The target is pyruvate formate-lyase activating enzyme from Streptomyces: MTLTGGEPLLQPAFTAAVLRRCKEAALHTALDTSGFLGARASDELLADTDLVLLDVKSFDVPMYRKLTGGALAPTVNFATRLDRLGRRVWIRYVLVPGWTDDEDAVDGLAAFLSGLACVERVDILPFHKLGAAKYDALGVPFPLRDTPVPDRTLVDRVRVRFREHGLMAH

The starting design is a 68-residue minibinder: PSAAELHDREQERKLRFFQNMTRELVRQGATVAQLRQLAHYVSDNLDPKHLARYLAYIGEQIAIVEAR

The site has two neighboring parts. One is a helical face of the target, where nonpolar F14, V18, C22 and A25 lie alongside positively charged R21, with loop residues Q11 and L27 at either end. The other is the strand from M1 to L3, which runs into a loop at T4 and G5. The binder's first helix lies mostly against the helical face, and its second helix reaches across both parts.

Every structure and binding outcome here comes from computational prediction, and none has been measured. Each trial makes one substitution in the parent sequence, meaning the best design so far, and is compared with it.

## Trial 1: Q34R

Binder Q34, on the second helix, hydrogen-bonds to target Q11 and rests against target F14. With Q34R in place, the binder is predicted to underperform the parent sequence by a wide margin. No reliable bound arrangement emerges, so there are no new contacts to inspect. Arginine's charge or length may be hard to accommodate here.

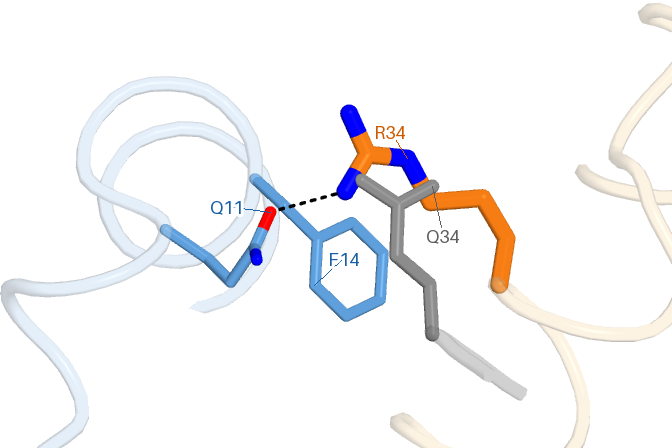
Q34R beside target Q11 and F14, with the old side chain in gray, the new one in orange and target residues in blue. These views use one predicted model apiece and draw its polar contacts as dashes; some don't hold up in repeat predictions, and the text doesn't count them.

## Trial 2: F18Y

On the first helix, binder F18 touches target M1. With F18Y, the modelled binder appears to hold the target less tightly. The tyrosine still meets M1 and also reaches target L27, so the contacts do not explain the loss. One possibility is that its hydroxyl sits poorly between these nonpolar side chains.

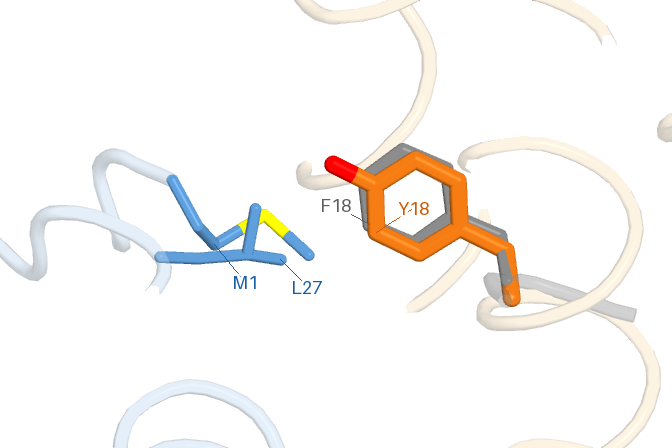
F18Y with target M1 and L27.

## Trial 3: Y41V

Binder Y41 extends from the second helix to target M1, L3 and T4. When Y41V is applied, binding is expected to weaken. Valine reaches only M1, and binder Q37 loses its hydrogen bond to the target's G5 backbone, although binder Q34 now packs against target Q11. A short, branched side chain probably cannot cover the strand as the ring does.

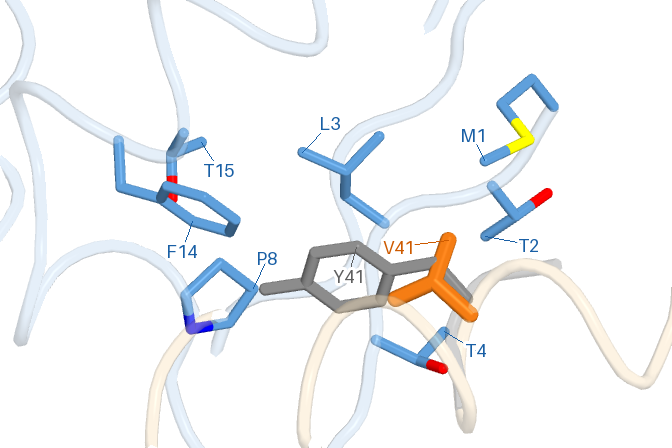
Y41V with target residues including M1, L3, T4 and P8.

## Trial 4: F17Y

Binder F17, on the first helix, nestles among target R21, C22, A25 and L27. The F17Y variant is predicted to bind far less tightly than the parent sequence, and it cannot be placed on the target with confidence. Since the only addition is a hydroxyl, a plausible cause is the cost of pushing a polar group into a largely nonpolar patch.

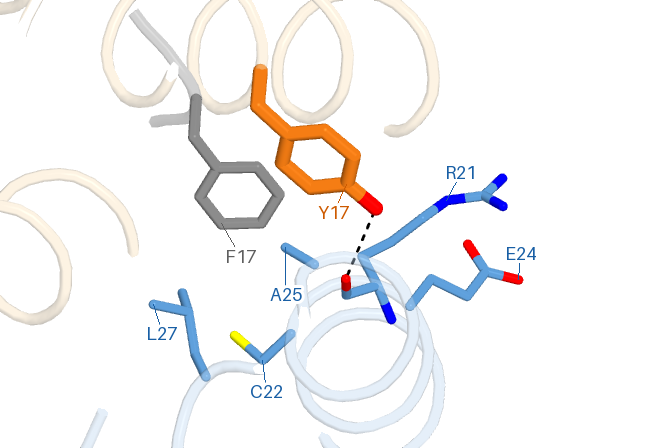
F17Y with target R21, C22, E24, A25 and L27.

## Trial 5: L38V

Binder L38 sits on the second helix against target V18. Calculations indicate that L38V disfavors complex formation. Valine touches target F14 instead, and the binder shifts. Its F18 and Y41 both leave target M1, while its Q37 loses the hydrogen bond to target T4 and meets target P8. Leucine's extra reach may be what keeps the helix seated.

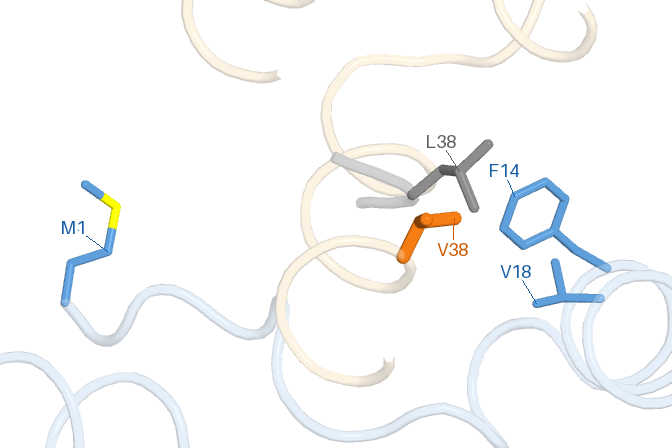
L38V with target M1, F14 and V18.

## Trial 6: N45E

Further along the second helix, binder N45 leans on target M1. Should the binder carry N45E, its predicted affinity rises. Glutamate keeps that contact and adds a hydrogen bond to the M1 backbone, probably helped by its longer reach. This seems to outweigh the loss of binder M21's contact with target V18 and binder Q37's bond to target G5. N45E joins the parent sequence.

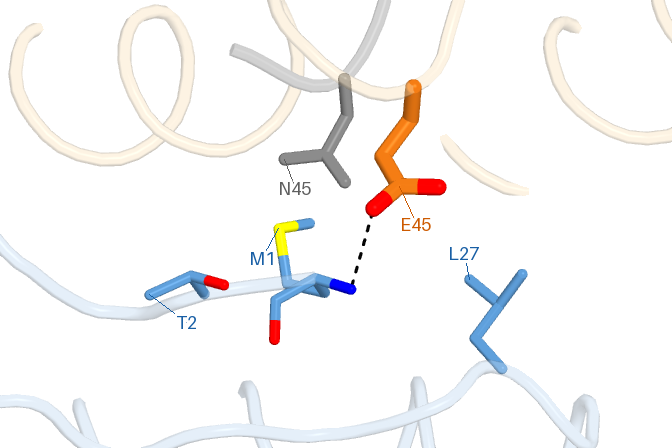
N45E with target M1, T2 and L27.

## Trial 7: E45D

Binder E45 now both packs against target M1 and bonds to its backbone. With E45D in place, the binder is predicted to fall short of the parent sequence. Aspartate preserves the charge and the hydrogen bond but loses the packing, which suggests that glutamate's extra methylene is useful in its own right. E45 stays.

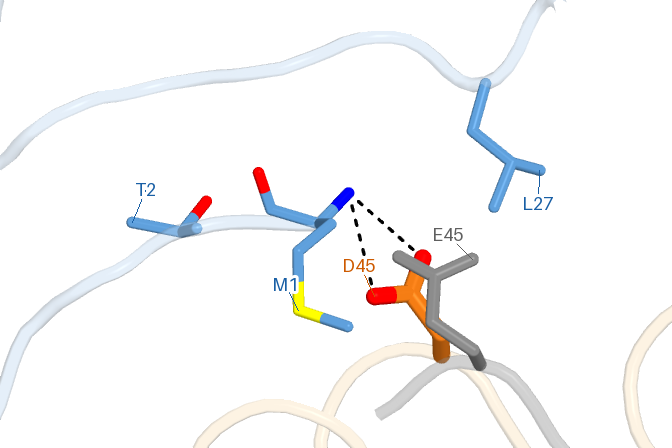
E45D with target M1, T2 and L27.

## Trial 8: L38Y

This substitution puts an aromatic ring where binder L38 meets target V18. With L38Y, the binder appears in the prediction to bind much less tightly. No trustworthy pose results, but tyrosine may simply be too bulky for the space. Together with the valine result, this points to a position with narrow size requirements.

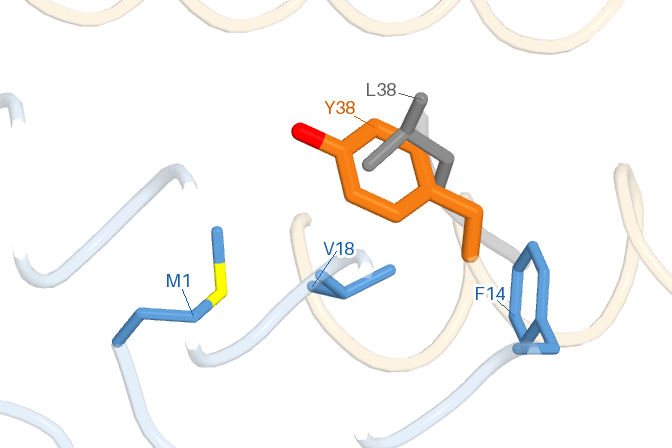
L38Y with target M1, F14 and V18.

## Trial 9: L25A

Binder L25, on the first helix, lies against target F14. When L25A is applied, binding is expected to weaken sharply. The calculation does not settle on a convincing complex. Alanine's lone methyl group probably leaves F14 uncovered, removing a hydrophobic contact that helps hold the first helix in place.

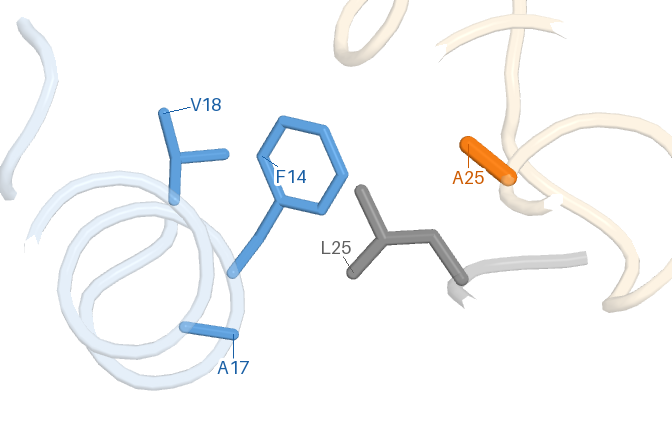
L25A with target F14, A17 and V18.

## Trial 10: Y41V

Y41V comes up again, now in a parent sequence carrying E45, where binder Y41 still touches target M1, L3 and T4. This variant is predicted to bind far less tightly than the parent sequence. Valine keeps M1 and L3 but loses T4, while binder M21 regains target V18. These modest changes hardly explain so large a drop, though both backgrounds suggest a need for bulk here.

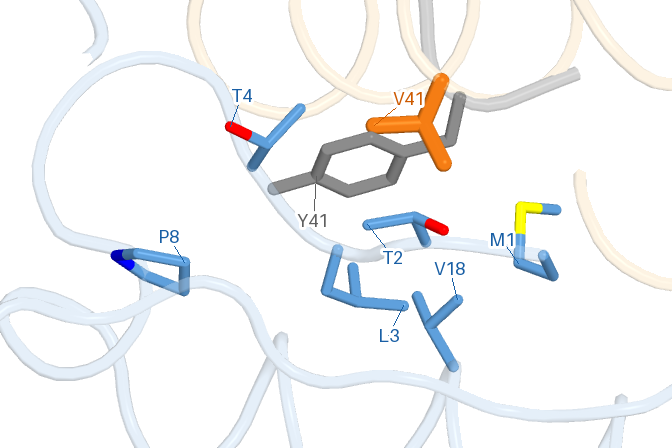
Y41V with target residues including M1, L3, T4 and V18.

## Trial 11: Q28D

Binder Q28, on the first helix, only grazes target R21. Calculations indicate that Q28D favors complex formation. Aspartate forms a salt bridge with R21, and the likely benefit is that a marginal neutral contact becomes a pairing of opposite charges. Q28D is carried forward alongside N45E.

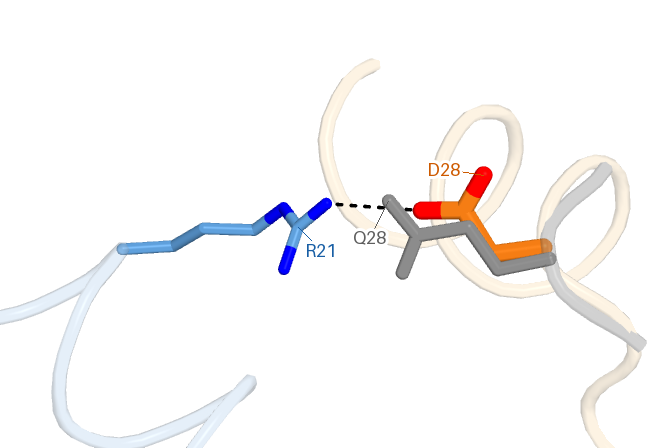
Q28D with target R21.

## Trial 12: Y41W

The ring of binder Y41 covers target M1, L3 and T4. Should the binder carry Y41W, its affinity is expected to rise. Tryptophan keeps those contacts, extends to target P8, F14 and V18, and hydrogen-bonds to the T4 backbone. Binder M21 also regains target V18, and binder L38 picks up target F14. The larger indole ring probably helps by bridging the strand and the helical face while offering an NH donor. Y41W joins the parent sequence.

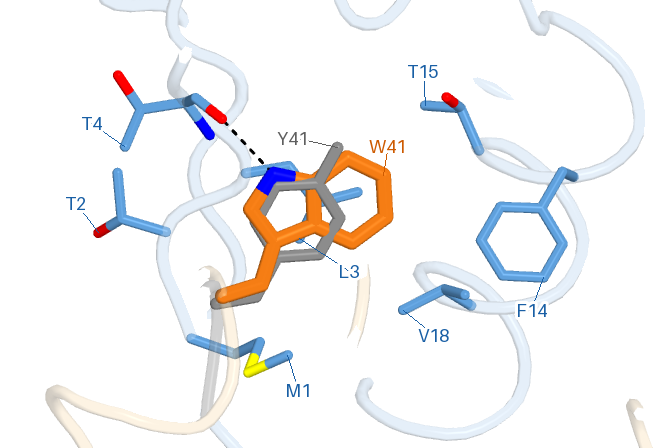
Y41W with target residues including M1, L3, T4, F14 and V18.

## Trial 13: D28W

Binder D28 holds a salt bridge to target R21. With D28W in place, the binder is predicted to roughly match the parent sequence. Tryptophan gives up the bridge and lies on target A13, F14 and A17. Binder A30 gains contact with target F14 as binder L38 loses it, and binder M21 leaves target V18. The new nonpolar packing seems to offset the losses, and D28 is retained.

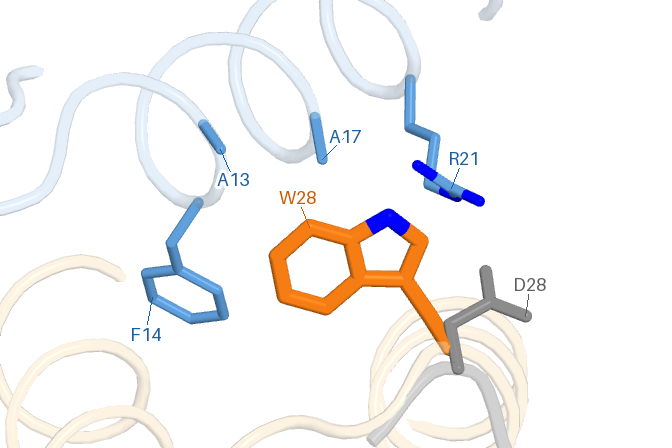
D28W with target A13, F14, A17 and R21.

## Trial 14: F17W

This substitution enlarges the ring of binder F17, which sits among target R21, C22, A25 and L27. With F17W, the modelled binder appears to bind less tightly. Tryptophan touches the same residues, while binder M21 loses target V18 and binder H40 gains target T4. The contacts offer no clear explanation, but the indole's bulk or polar NH may suit this patch less well.

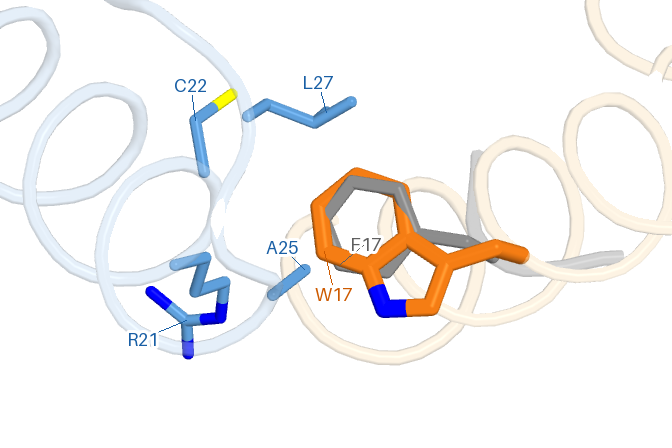
F17W with target R21, C22, A25 and L27.

## Trial 15: L25E

Binder L25 gives target F14 a nonpolar partner. When L25E is applied, the interaction is predicted to weaken. Glutamate still touches F14 and even forms a salt bridge with target R21. That bridge apparently does not repay the cost of replacing leucine with a charged group beside an aromatic ring.

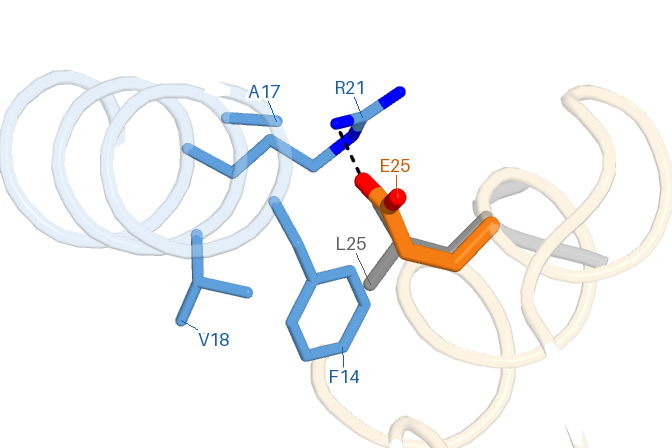
L25E with target F14, A17, V18 and R21.

## Trial 16: F17I

Here a branched aliphatic side chain replaces binder F17 at target R21, C22, A25 and L27. The F17I variant is predicted to bind about as tightly as the parent sequence. Isoleucine keeps only A25, but binder M21 moves from target V18 to C22, and binder L25 reaches target R21. These neighbors may compensate for the smaller residue, so a ring seems optional. The parent sequence keeps F17.

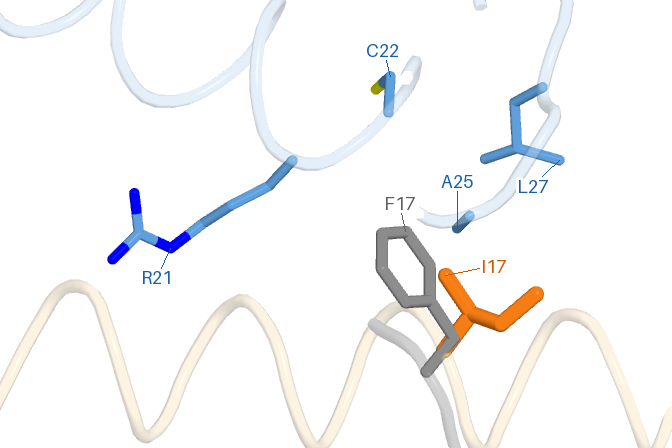
F17I with target R21, C22, A25 and L27.

## Trial 17: F17R

F17R brings a positive charge to where binder F17 meets target R21, C22, A25 and L27. Calculations indicate that it strongly disfavors complex formation. Arginine touches A25 and bonds to its backbone but leaves the rest of the patch. Binder M21 trades target V18 for C22, and binder L38 loses target F14. Lost nonpolar packing and repulsion from target R21 are both plausible causes.

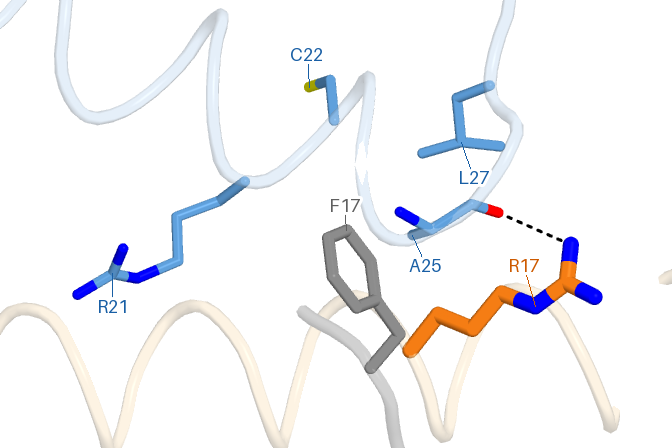
F17R with target R21, C22, A25 and L27.

## Trial 18: H40S

In the parent sequence, binder H40 on the second helix only brushes target T4 and G5. Should the binder carry H40S, its predicted affinity holds about steady. Serine makes no lasting contact with the target, and binder L38 slips off target F14. The histidine probably contributes little, but with nothing gained it stays.

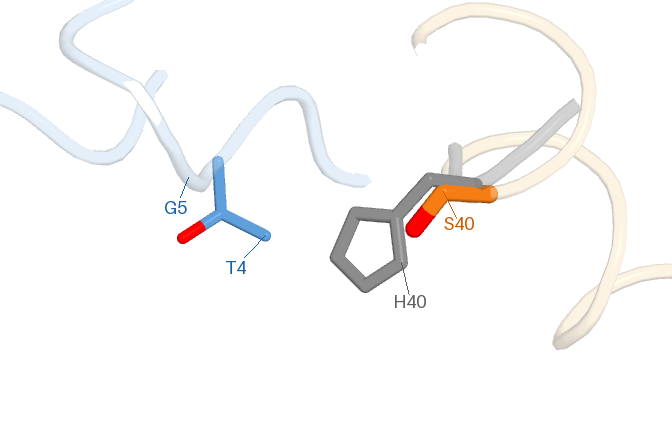
H40S with target T4 and G5.

## Trial 19: Q34M

Binder Q34 still hydrogen-bonds to target Q11 and rests on target F14. With Q34M in place, the binder is predicted to perform on a par with the parent sequence. Methionine packs against both residues without the hydrogen bond. Set beside the arginine result, this suggests that a neutral side chain of similar size matters more than the bond itself. Q34 is kept.

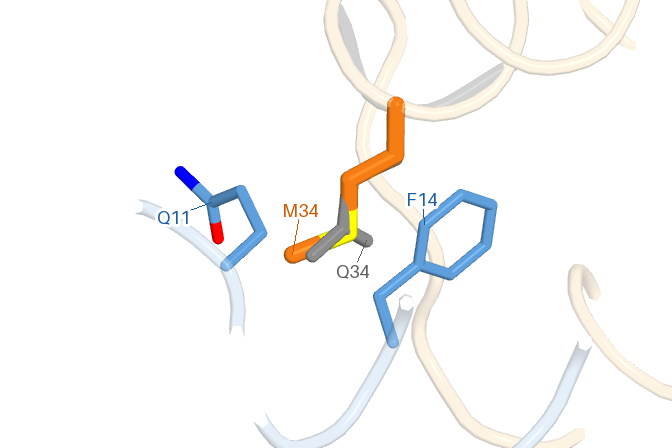
Q34M with target Q11 and F14.

## The best design and what the target wants

The best design carries Q28D, Y41W and N45E. It ranks far above the start in the predictions, and its interface is modelled with confidence.

Its sequence is: PSAAELHDREQERKLRFFQNMTRELVRDGATVAQLRQLAHWVSDELDPKHLARYLAYIGEQIAIVEAR

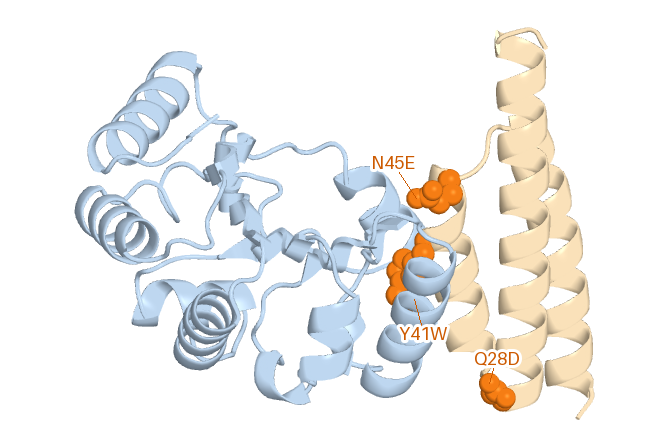
The whole final complex, with the target in pale blue, the binder in pale orange and the side chains that differ from the start as orange spheres.

The predictions favor a well-fitted nonpolar core. Binder position 41 does best with tryptophan, which spans the target's strand and helical face and bonds to its T4 backbone. Leucine is preferred at 25, against target F14, and at 38, against target F14 and V18. Position 17 suits a wholly nonpolar side chain, either phenylalanine or isoleucine, and position 18 prefers phenylalanine to tyrosine.

Around that core, the predictions favor acidic residues with a partner in reach. Glutamate at binder position 45 both bonds to and packs against target M1. Aspartate at 28 pairs with target R21, as binder E24 also does in the final complex, although tryptophan at 28 does about as well through different contacts. Position 34 accepts glutamine or methionine, and position 40 tolerates serine.

The substitutions to avoid, by these predictions, are those that shrink binder positions 25, 38, 41 or 45, put a bulkier ring at 17 or 38, add a hydroxyl at 17 or 18, or place arginine at 17 or 34. As L25E and F17R suggest, a new salt bridge or hydrogen bond is a poor trade on this target when it costs a nonpolar side chain in the core.